Q: The target is an Immunity protein 35 domain-containing protein from Hymenobacter: MIYLLTVEEAIRLAREWVRHHSSSLTGELMLIEEETVTRPYSWFFYYNSKQFLATQDFDYALAGNAPILVDKRGHVHVTGTAHASEHYVAEFDAQYQRGDLLS

The starting binder is a nanobody: QVQLVESGGGLVQAGGSLRLSCAASERLFSTYAMGWFRQAPGKEREFVAAISRGGRIIDYADSVKGRFTISRDNNKNTISLQMNSLKPEDTAVYYCAAIEVSPGGRLGNIVAHWGQGTQVTVSS

Co-folded model of the target and the binder:
Amino acid sequence: MIYLLTVEEAIRLAREWVRHHSSSLTGELMLIEEETVTRPYSWFFYYNSKQFLATQDFDYALAGNAPILVDKRGHVHVTGTAHASEHYVAEFDAQYQRGDLLS
Amino acid sequence: QVQLVESGGGLVQAGGSLRLSCAASERLFSTYAMGWFRQAPGKEREFVAAISRGGRIIDYADSVKGRFTISRDNNKNTISLQMNSLKPEDTAVYYCAAIEVSPGGRLGNIVAHWGQGTQVTVSS
């Protein structure tokens, strides 16, 4: 029996991930929930420091904040920052279409 | 014109340490966040560490946290990566990068300039 996540469950996992990865070095991290990208089998979540989101002061902006993917089976993946976000979205969609994410 | 120059790569035994440096032009250093990426043979280039333009925010890949330290010297326009407790899996070409941070939202960051790379080889 396969249980598939709701979007609310995926958001909870993403919030937990960013809370866990907050530190004195990054500051408090926060999801940018209104920017979430929904795909047929996954969600991509974006985040930055709370201070940057509040002030737009680039001294508080993260530079390595790869978007997080949560798939509908509840697996969490960190994507990457060496390419544009669209690259990673397409790459994960292709993996699902091949069945890699379901195996 | 070369705008980012890495140095300090080499061969080191597992458990050892190495310090990489990157010299940047004043323009790049004052404009961008700075960071390090690495690429092992047959793998995609991956993020290692970054430091914000003002030095207030530092971010590390999980695989290097506690072992690597990025630092920034505004007087010399350099960044450094102190790599301790090195492992064979740290073997890669290391690239200095000047990173344009998105003004907000989901576009993500873009590496505006890459260095030419410096080889780090960790033997067991």
């Amino acid at each position: 029996m396969i249980y598939l996540l709701t979007v609310e469950e995926a958001i909870r996992l993403a919030r937990e991930w960013v809370r866990h990865h907050s530190s004195s070095l990054t500051g408090e991290l926060m999801l940018i929930e209104e920017e979430t990208v929904t795909r047929p089998y996954s969600w991509f979540f974006y985040y930055n420091s709370k201070q940057f989101l509040a002030t737009q002061d680039f001294d508080y902006a993260l530079a390595g904040n790869a978007p997080i993917l949560v798939d509908k089976r509840g697996h969490v993946h960190v994507t990457g920052t060496a390419h544009a976000s669209e690259h990673y979205v397409a790459e994960f969609d292709a993996q699902y279409q091949r069945g890699d994410l379901l195996s | 014109q070369v705008q980012l120059v890495e140095s300090g790569g080499g061969l080191v035994q597992a458990g050892g340490s190495l310090r990489l440096s990157c010299a940047a032009s004043e323009r790049l250093f004052s404009t961008y966040a700075m960071g390090w990426f690495r690429q092992a043979p047959g793998k995609e280039r991956e993020f290692v560490a970054a430091i914000s333009r003002g030095g207030r925010i530092i971010d590390y890949a999980d695989s290097v946290k506690g072992r690597f330290t990025i630092s920034r010297d505004n007087n010399k326009n350099t960044i450094s990566l102190q790599m301790n407790s090195l492992k064979p899996e740290d073997t890669a070409v290391y690239y200095c990068a000047a990173i344009e941070v998105s003004p907000g939202g989901r576009l993500g960051n873009i590496v505006a300039h890459w260095g030419q790379g410096t080889q780090v080889t960790v033997s067991s």

Where do they meet?

A: The binder's CDR2, CDR3 and framework gather around the target loop from Phe58 to Asn65, also reaching target Leu25, Glu35 and Ala82. Numbering is sequential along each chain, not by an antibody scheme. All structures and binding outcomes here are computed, not measured.

Q: With the start as the reference, what does G104R/N109Y do in CDR3?

A: Gly104 grazes target Phe52 and Gln56, while Asn109 hydrogen-bonds to target Asn65 and the backbone of Leu62 and Ala63. The pair is expected to reduce affinity. Arg104 forms a salt bridge with target Glu35, but Tyr109 rests on target Thr81 without the old hydrogen bonds, whose loss may outweigh that gain.

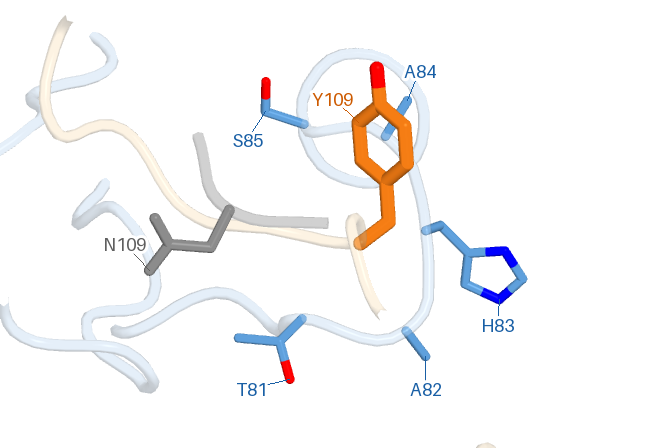
N109Y beside target Thr81 to Ser85, with the old side chain gray, the new one orange and the target blue. The close-ups each come from a single predicted structure, whose polar contacts are dashed; the text goes by what most predictions agree on, which may be fewer bonds.

Q: What about P103D/R106H, also in CDR3?

A: Pro103 lies against target Phe58; Arg106 contacts target Val37 and Tyr46 and salt-bridges Glu35. Predicted affinity stays about level, so the reference stands. Asp103 only skims Phe58, while His106 hydrogen-bonds to Glu35 and Tyr46, perhaps offsetting the lost packing and salt bridge.

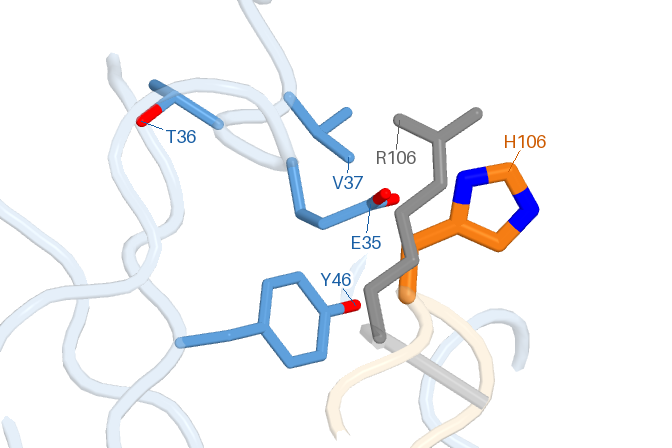
R106H with target Glu35, Val37 and Tyr46.

Q: And D59I/V101P?

A: Binder Asp59 in CDR2 touches target Leu62, and Val101 in CDR3 touches target Ala61 and Ala63. A reduction in affinity is expected. Ile59 adds target Gly64 and Asn65, but Pro101 trades the alanines for target Phe58. Losing a polar group or constraining CDR3 could be responsible.

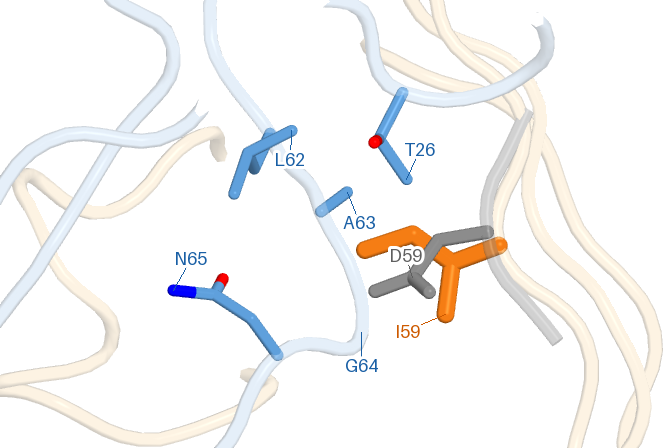
D59I with target Thr26 and Leu62 to Asn65.

Q: How does S102N fare?

A: Ser102 in CDR3 merely brushes target Phe52 and Phe58. The mutation is expected to leave affinity much the same and is not kept. Asn102 finds no lasting partner, suggesting a peripheral position.

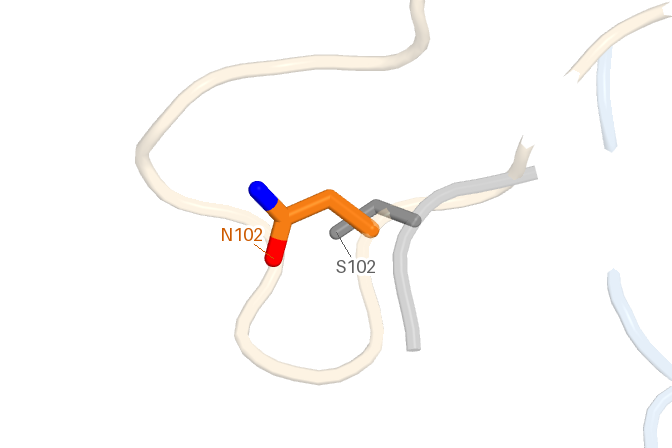
S102N, with no target residue near enough to draw.

Q: What happens with A33T/G104R?

A: Ala33 in CDR1 lightly touches target Ala63, as Gly104 does target Phe52 and Gln56. These mutations are expected to enhance affinity, and the mutant becomes the reference. Thr33 still only grazes Ala63, and Arg104 just reaches target Glu35. Framework Glu44 gains a hydrogen bond to target Tyr88 and leaves the like-charged Glu91. That also happens with G104R/N109Y, however, so the contacts do not clearly explain the gain.

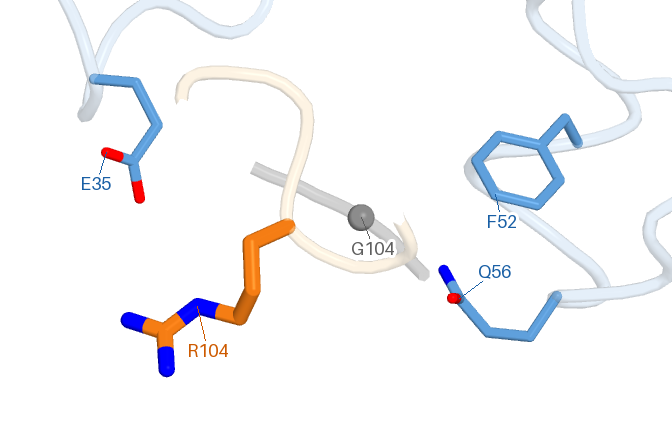
G104R with target Glu35, Phe52 and Gln56.

Q: What of G55S/I58T in CDR2?

A: Gly55 skims target Asp59, while Ile58 leans on target Leu25 and shares a backbone hydrogen bond with it. Little change in affinity is expected, and the reference stays. Ser55 remains marginal. Thr58 loses the packing but keeps the backbone bond, which may be the more important contact.

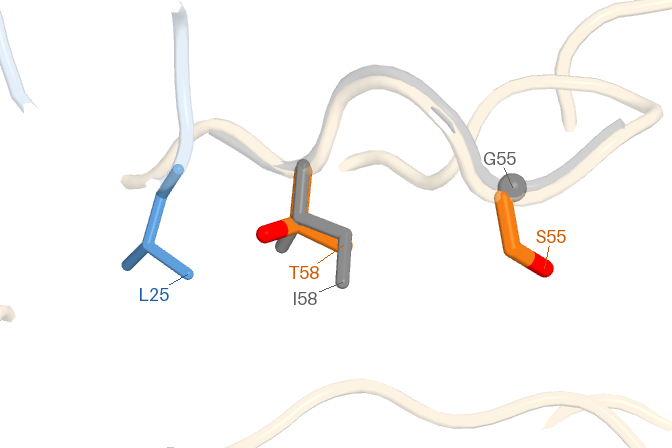
I58T and G55S with target Leu25.

Q: And I57F/R106K?

A: Ile57 in CDR2 sits among target Thr26, Tyr60 and Leu62. Arg106 now salt-bridges target Glu35 and Glu86 and contacts Tyr46 and Ser85. This combination is expected to reduce affinity. Phe57 exchanges Leu62 for target Ser49, binder Ile58 loses its backbone bond, and Lys106 retains only Glu35. The ring may displace CDR2, though either mutation could contribute.

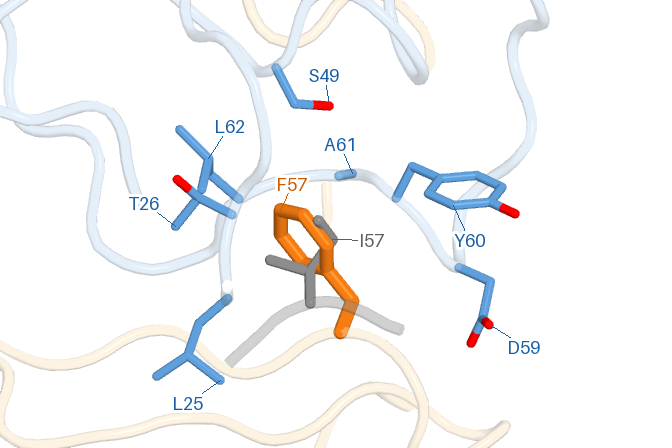
I57F with target Thr26, Ser49, Tyr60 and Leu62.

Q: What does R56F/V101T do?

A: Arg56 in CDR2 salt-bridges target Asp57 and Asp59 and hydrogen-bonds to target Tyr60; Val101 covers target Phe58, Ala61 and Ala63. Reduced affinity is predicted. Phe56 keeps the packing without the polar bonds, and Thr101 holds only Ala61. Both lost charge pairing and thinner hydrophobic contact are plausible causes.

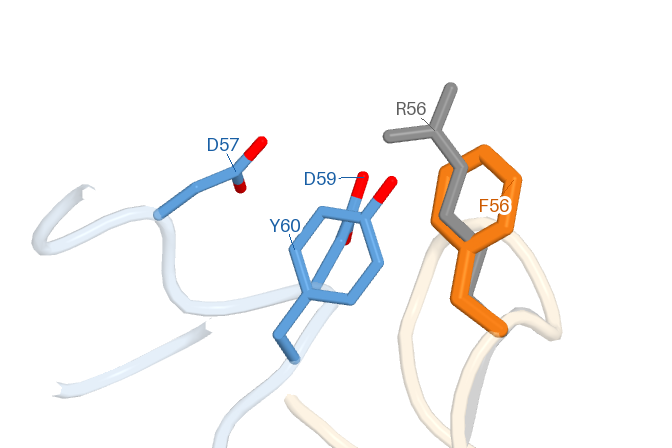
R56F with target Asp57, Asp59 and Tyr60.

Q: How about S102L?

A: Ser102 scarcely reaches target Phe52. Expected affinity is essentially unchanged, as is the reference. Leu102 only brushes target Phe52 and Phe58, so, like asparagine, it seems to find little to grip.

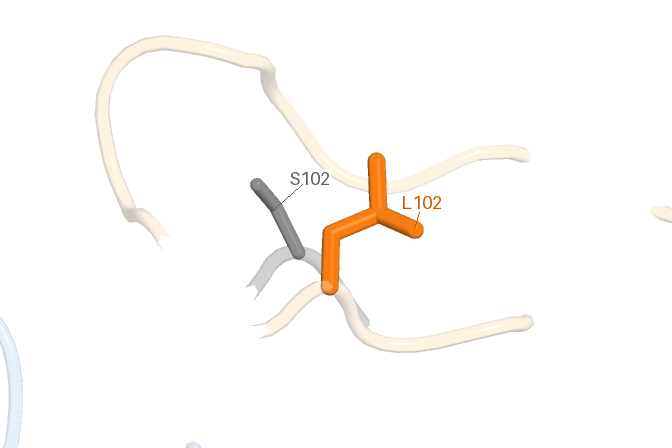
S102L, with no target residue within drawing range.

Q: What comes of D59E/R106I?

A: Binder Asp59 touches target Leu62 and now hydrogen-bonds to the backbone of target Ala63 and Gly64. Arg106 pairs with target Glu35 and Glu86. Enhanced affinity is expected, making this the reference. Glu59 keeps those bonds and adds packing against Ala63. Ile106 gives up the salt bridges but still lies against target Glu35 and Tyr46. Nearby, the binder's Gly105 backbone gains bonds to target Asn48 and Asn65, and binder Leu107 meets target Ala66. CDR3 may settle more snugly, but neither mutation can be credited alone.

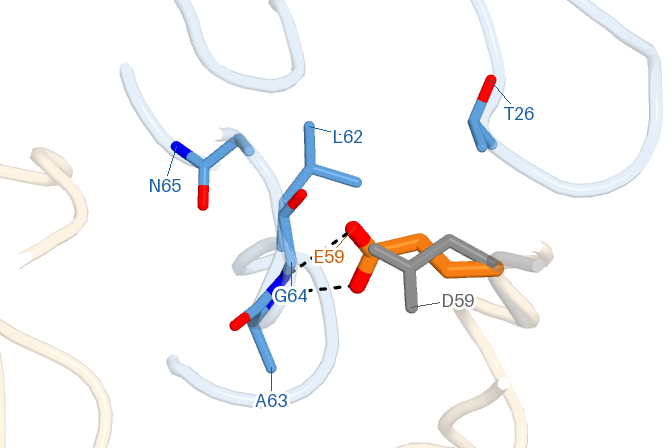
D59E with target Leu62, Ala63 and Gly64.

Q: And I99L/G105V in CDR3?

A: Ile99 rests on target Ala63, and Gly105 makes those backbone bonds to target Asn48 and Asn65. The pair is expected to reduce affinity sharply. Leu99 hardly reaches Ala63, while Val105 meets target Tyr46 but loses both bonds. A branched side chain may prevent the close approach that glycine allows, with looser packing at 99 possibly adding to the cost.

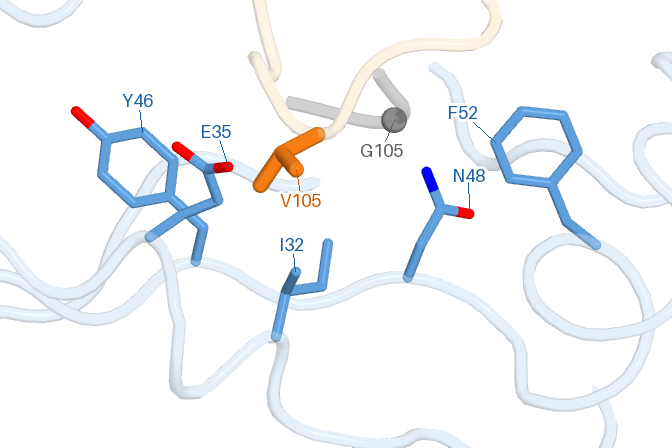
G105V with target Ile32, Glu35, Tyr46 and Asn48.

Q: What does I57L do?

A: Ile57 currently touches target Thr26 and Tyr60. This mutation is expected to enhance affinity and joins the reference. Leu57 keeps both partners and adds target Ala61 and Leu62, while binder Gly55 gains a backbone bond to target Asp59. Leucine is the same size as isoleucine but branches farther from the backbone, so the advantage is probably one of shape.

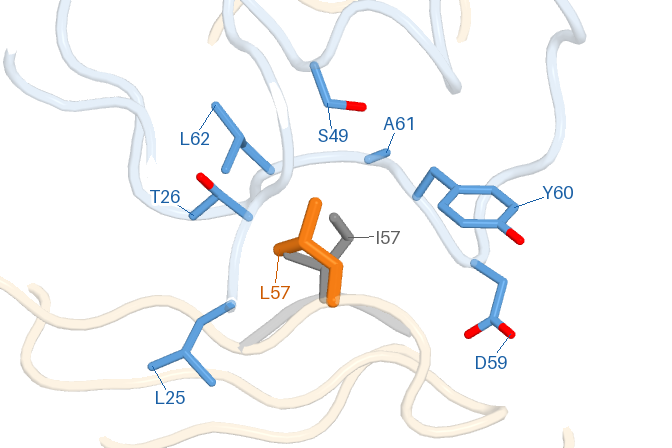
I57L with target Thr26, Tyr60, Ala61 and Leu62.

Q: What about G54R/G55R in CDR2?

A: Both glycines hydrogen-bond through their backbones to target Asp59. The arginines are expected to reduce affinity. Arg54 salt-bridges target Asp57 and Asp59, but Arg55 loses its backbone bond, and binder Leu107 loses contacts with target Asn65 and Ser85. The turn may need glycine's flexibility more than extra charge.

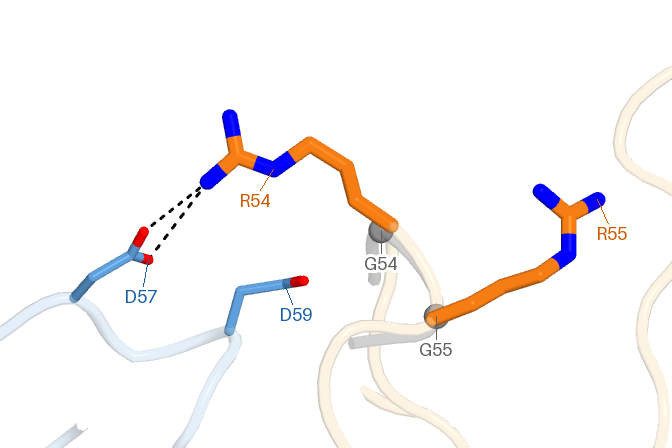
G54R and G55R with target Asp57 and Asp59.

Q: How does L57F/E59D compare?

A: Leu57 nestles among target Thr26, Tyr60, Ala61 and Leu62, and Glu59 engages target Leu62 to Gly64. Here a large reduction in affinity is expected. Phe57 adds target Ser49, and binder Asp59 keeps its hydrogen bonds but packs less. Binder Gly55 and Gly105 each lose a backbone bond. As with I57F, the ring may disturb nearby backbone contacts, although neither mutant isolates it.

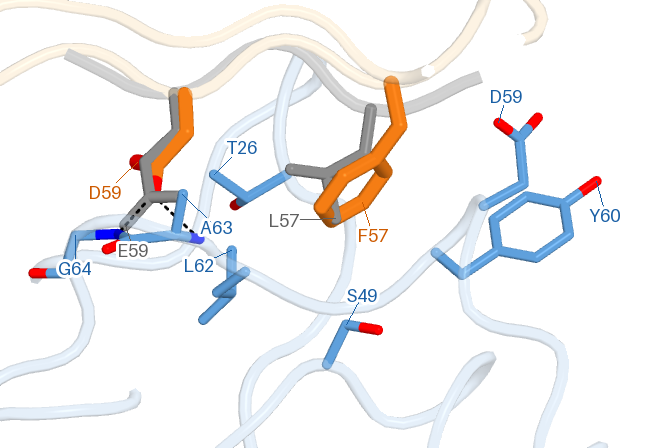
L57F and E59D with target Thr26, Ser49, Tyr60 and Leu62 to Gly64.

Q: And R104G?

A: In this reference, Arg104 of CDR3 salt-bridges target Glu35. Restoring glycine is expected to reduce affinity. Gly104 only grazes target Phe52, and binder Leu107 loses its backbone bond to target Ser85. This single mutation suggests that arginine contributes in its own right, probably by anchoring the loop to Glu35.

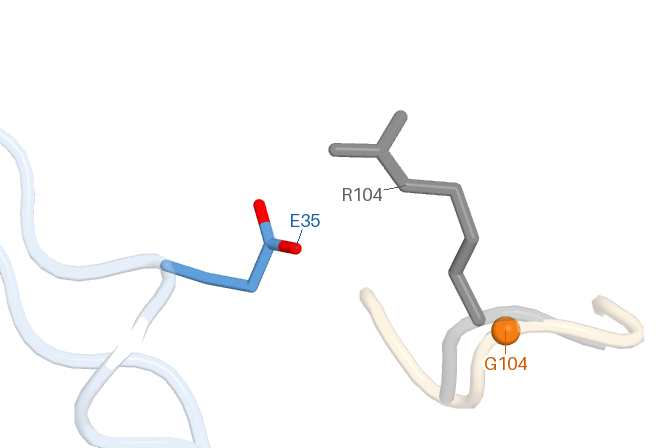
R104G with target Glu35.

Q: What does G105L do?

A: The Gly105 backbone bonds to target Asn48 and Asn65. With leucine, affinity is expected to fall. Leu105 reaches target Ile32, but both bonds vanish, along with the salt bridge from binder Arg104. As with valine, new packing seems poor compensation for the backbone contacts.

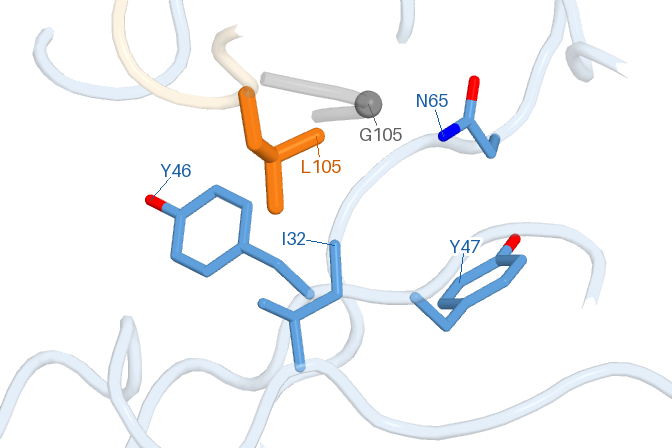
G105L with target Ile32, Tyr46, Tyr47 and Asn65.

Q: And I58P/G105P?

A: Ile58 pairs backbones with target Leu25, and Gly105 bonds to target Asn48 and Asn65. The prolines are expected to reduce affinity greatly. Pro58 just skims target Leu25 and Thr26, Pro105 lies against target Ile32, Glu35 and Tyr46, and those hydrogen bonds are gone. Proline has no backbone NH and restricts the chain, which could hurt at either site.

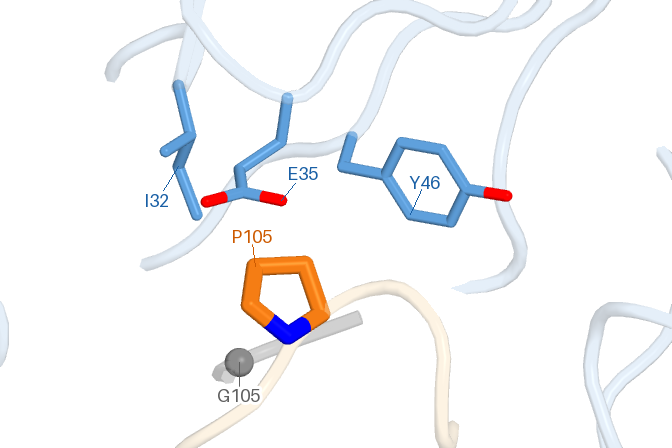
G105P with target Ile32, Glu35 and Tyr46.

Q: Which design is best overall?

A: The reference carrying A33T/I57L/D59E/G104R/R106I, which together are expected to enhance affinity greatly over the start. Its interface is confidently predicted, and its sequence is: QVQLVESGGGLVQAGGSLRLSCAASERLFSTYTMGWFRQAPGKEREFVAAISRGGRLIEYADSVKGRFTISRDNNKNTISLQMNSLKPEDTAVYYCAAIEVSPRGILGNIVAHWGQGTQVTVSS

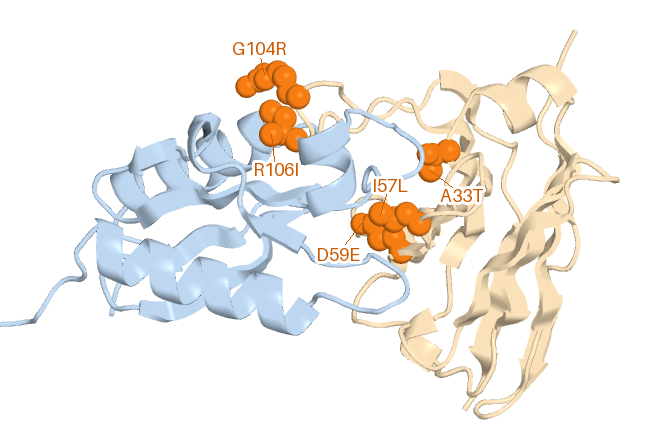
The whole final complex, with the target pale blue, the binder pale orange and side chains that differ from the start as orange spheres.

Q: What does this target want from a binder?

A: The predictions favor backbone hydrogen bonds supported by well-fitted side chains. In CDR2, that means glycines at 54 and 55 against target Asp59, leucine at 57, and a backbone at 58 free to pair with target Leu25. In CDR3, they favor Arg104 near target Glu35, Gly105 against target Asn48 and Asn65, and hydrophobic contact from Ile99, Val101 and Leu107. Binder Glu59 and Ile106 are supported as a pair. Binder Glu44, Phe47 and Asn109 add hydrogen bonds around target Thr81 to Tyr88, while position 102 tolerates change.

They disfavor larger residues at 105 and arginines at both 54 and 55. Less certainly, because they appear only in double mutants, aromatic residues at 56, 57 or 109 and prolines at 58 or 101 are also best avoided. In these models, an extra side-chain contact seldom repays a lost backbone bond.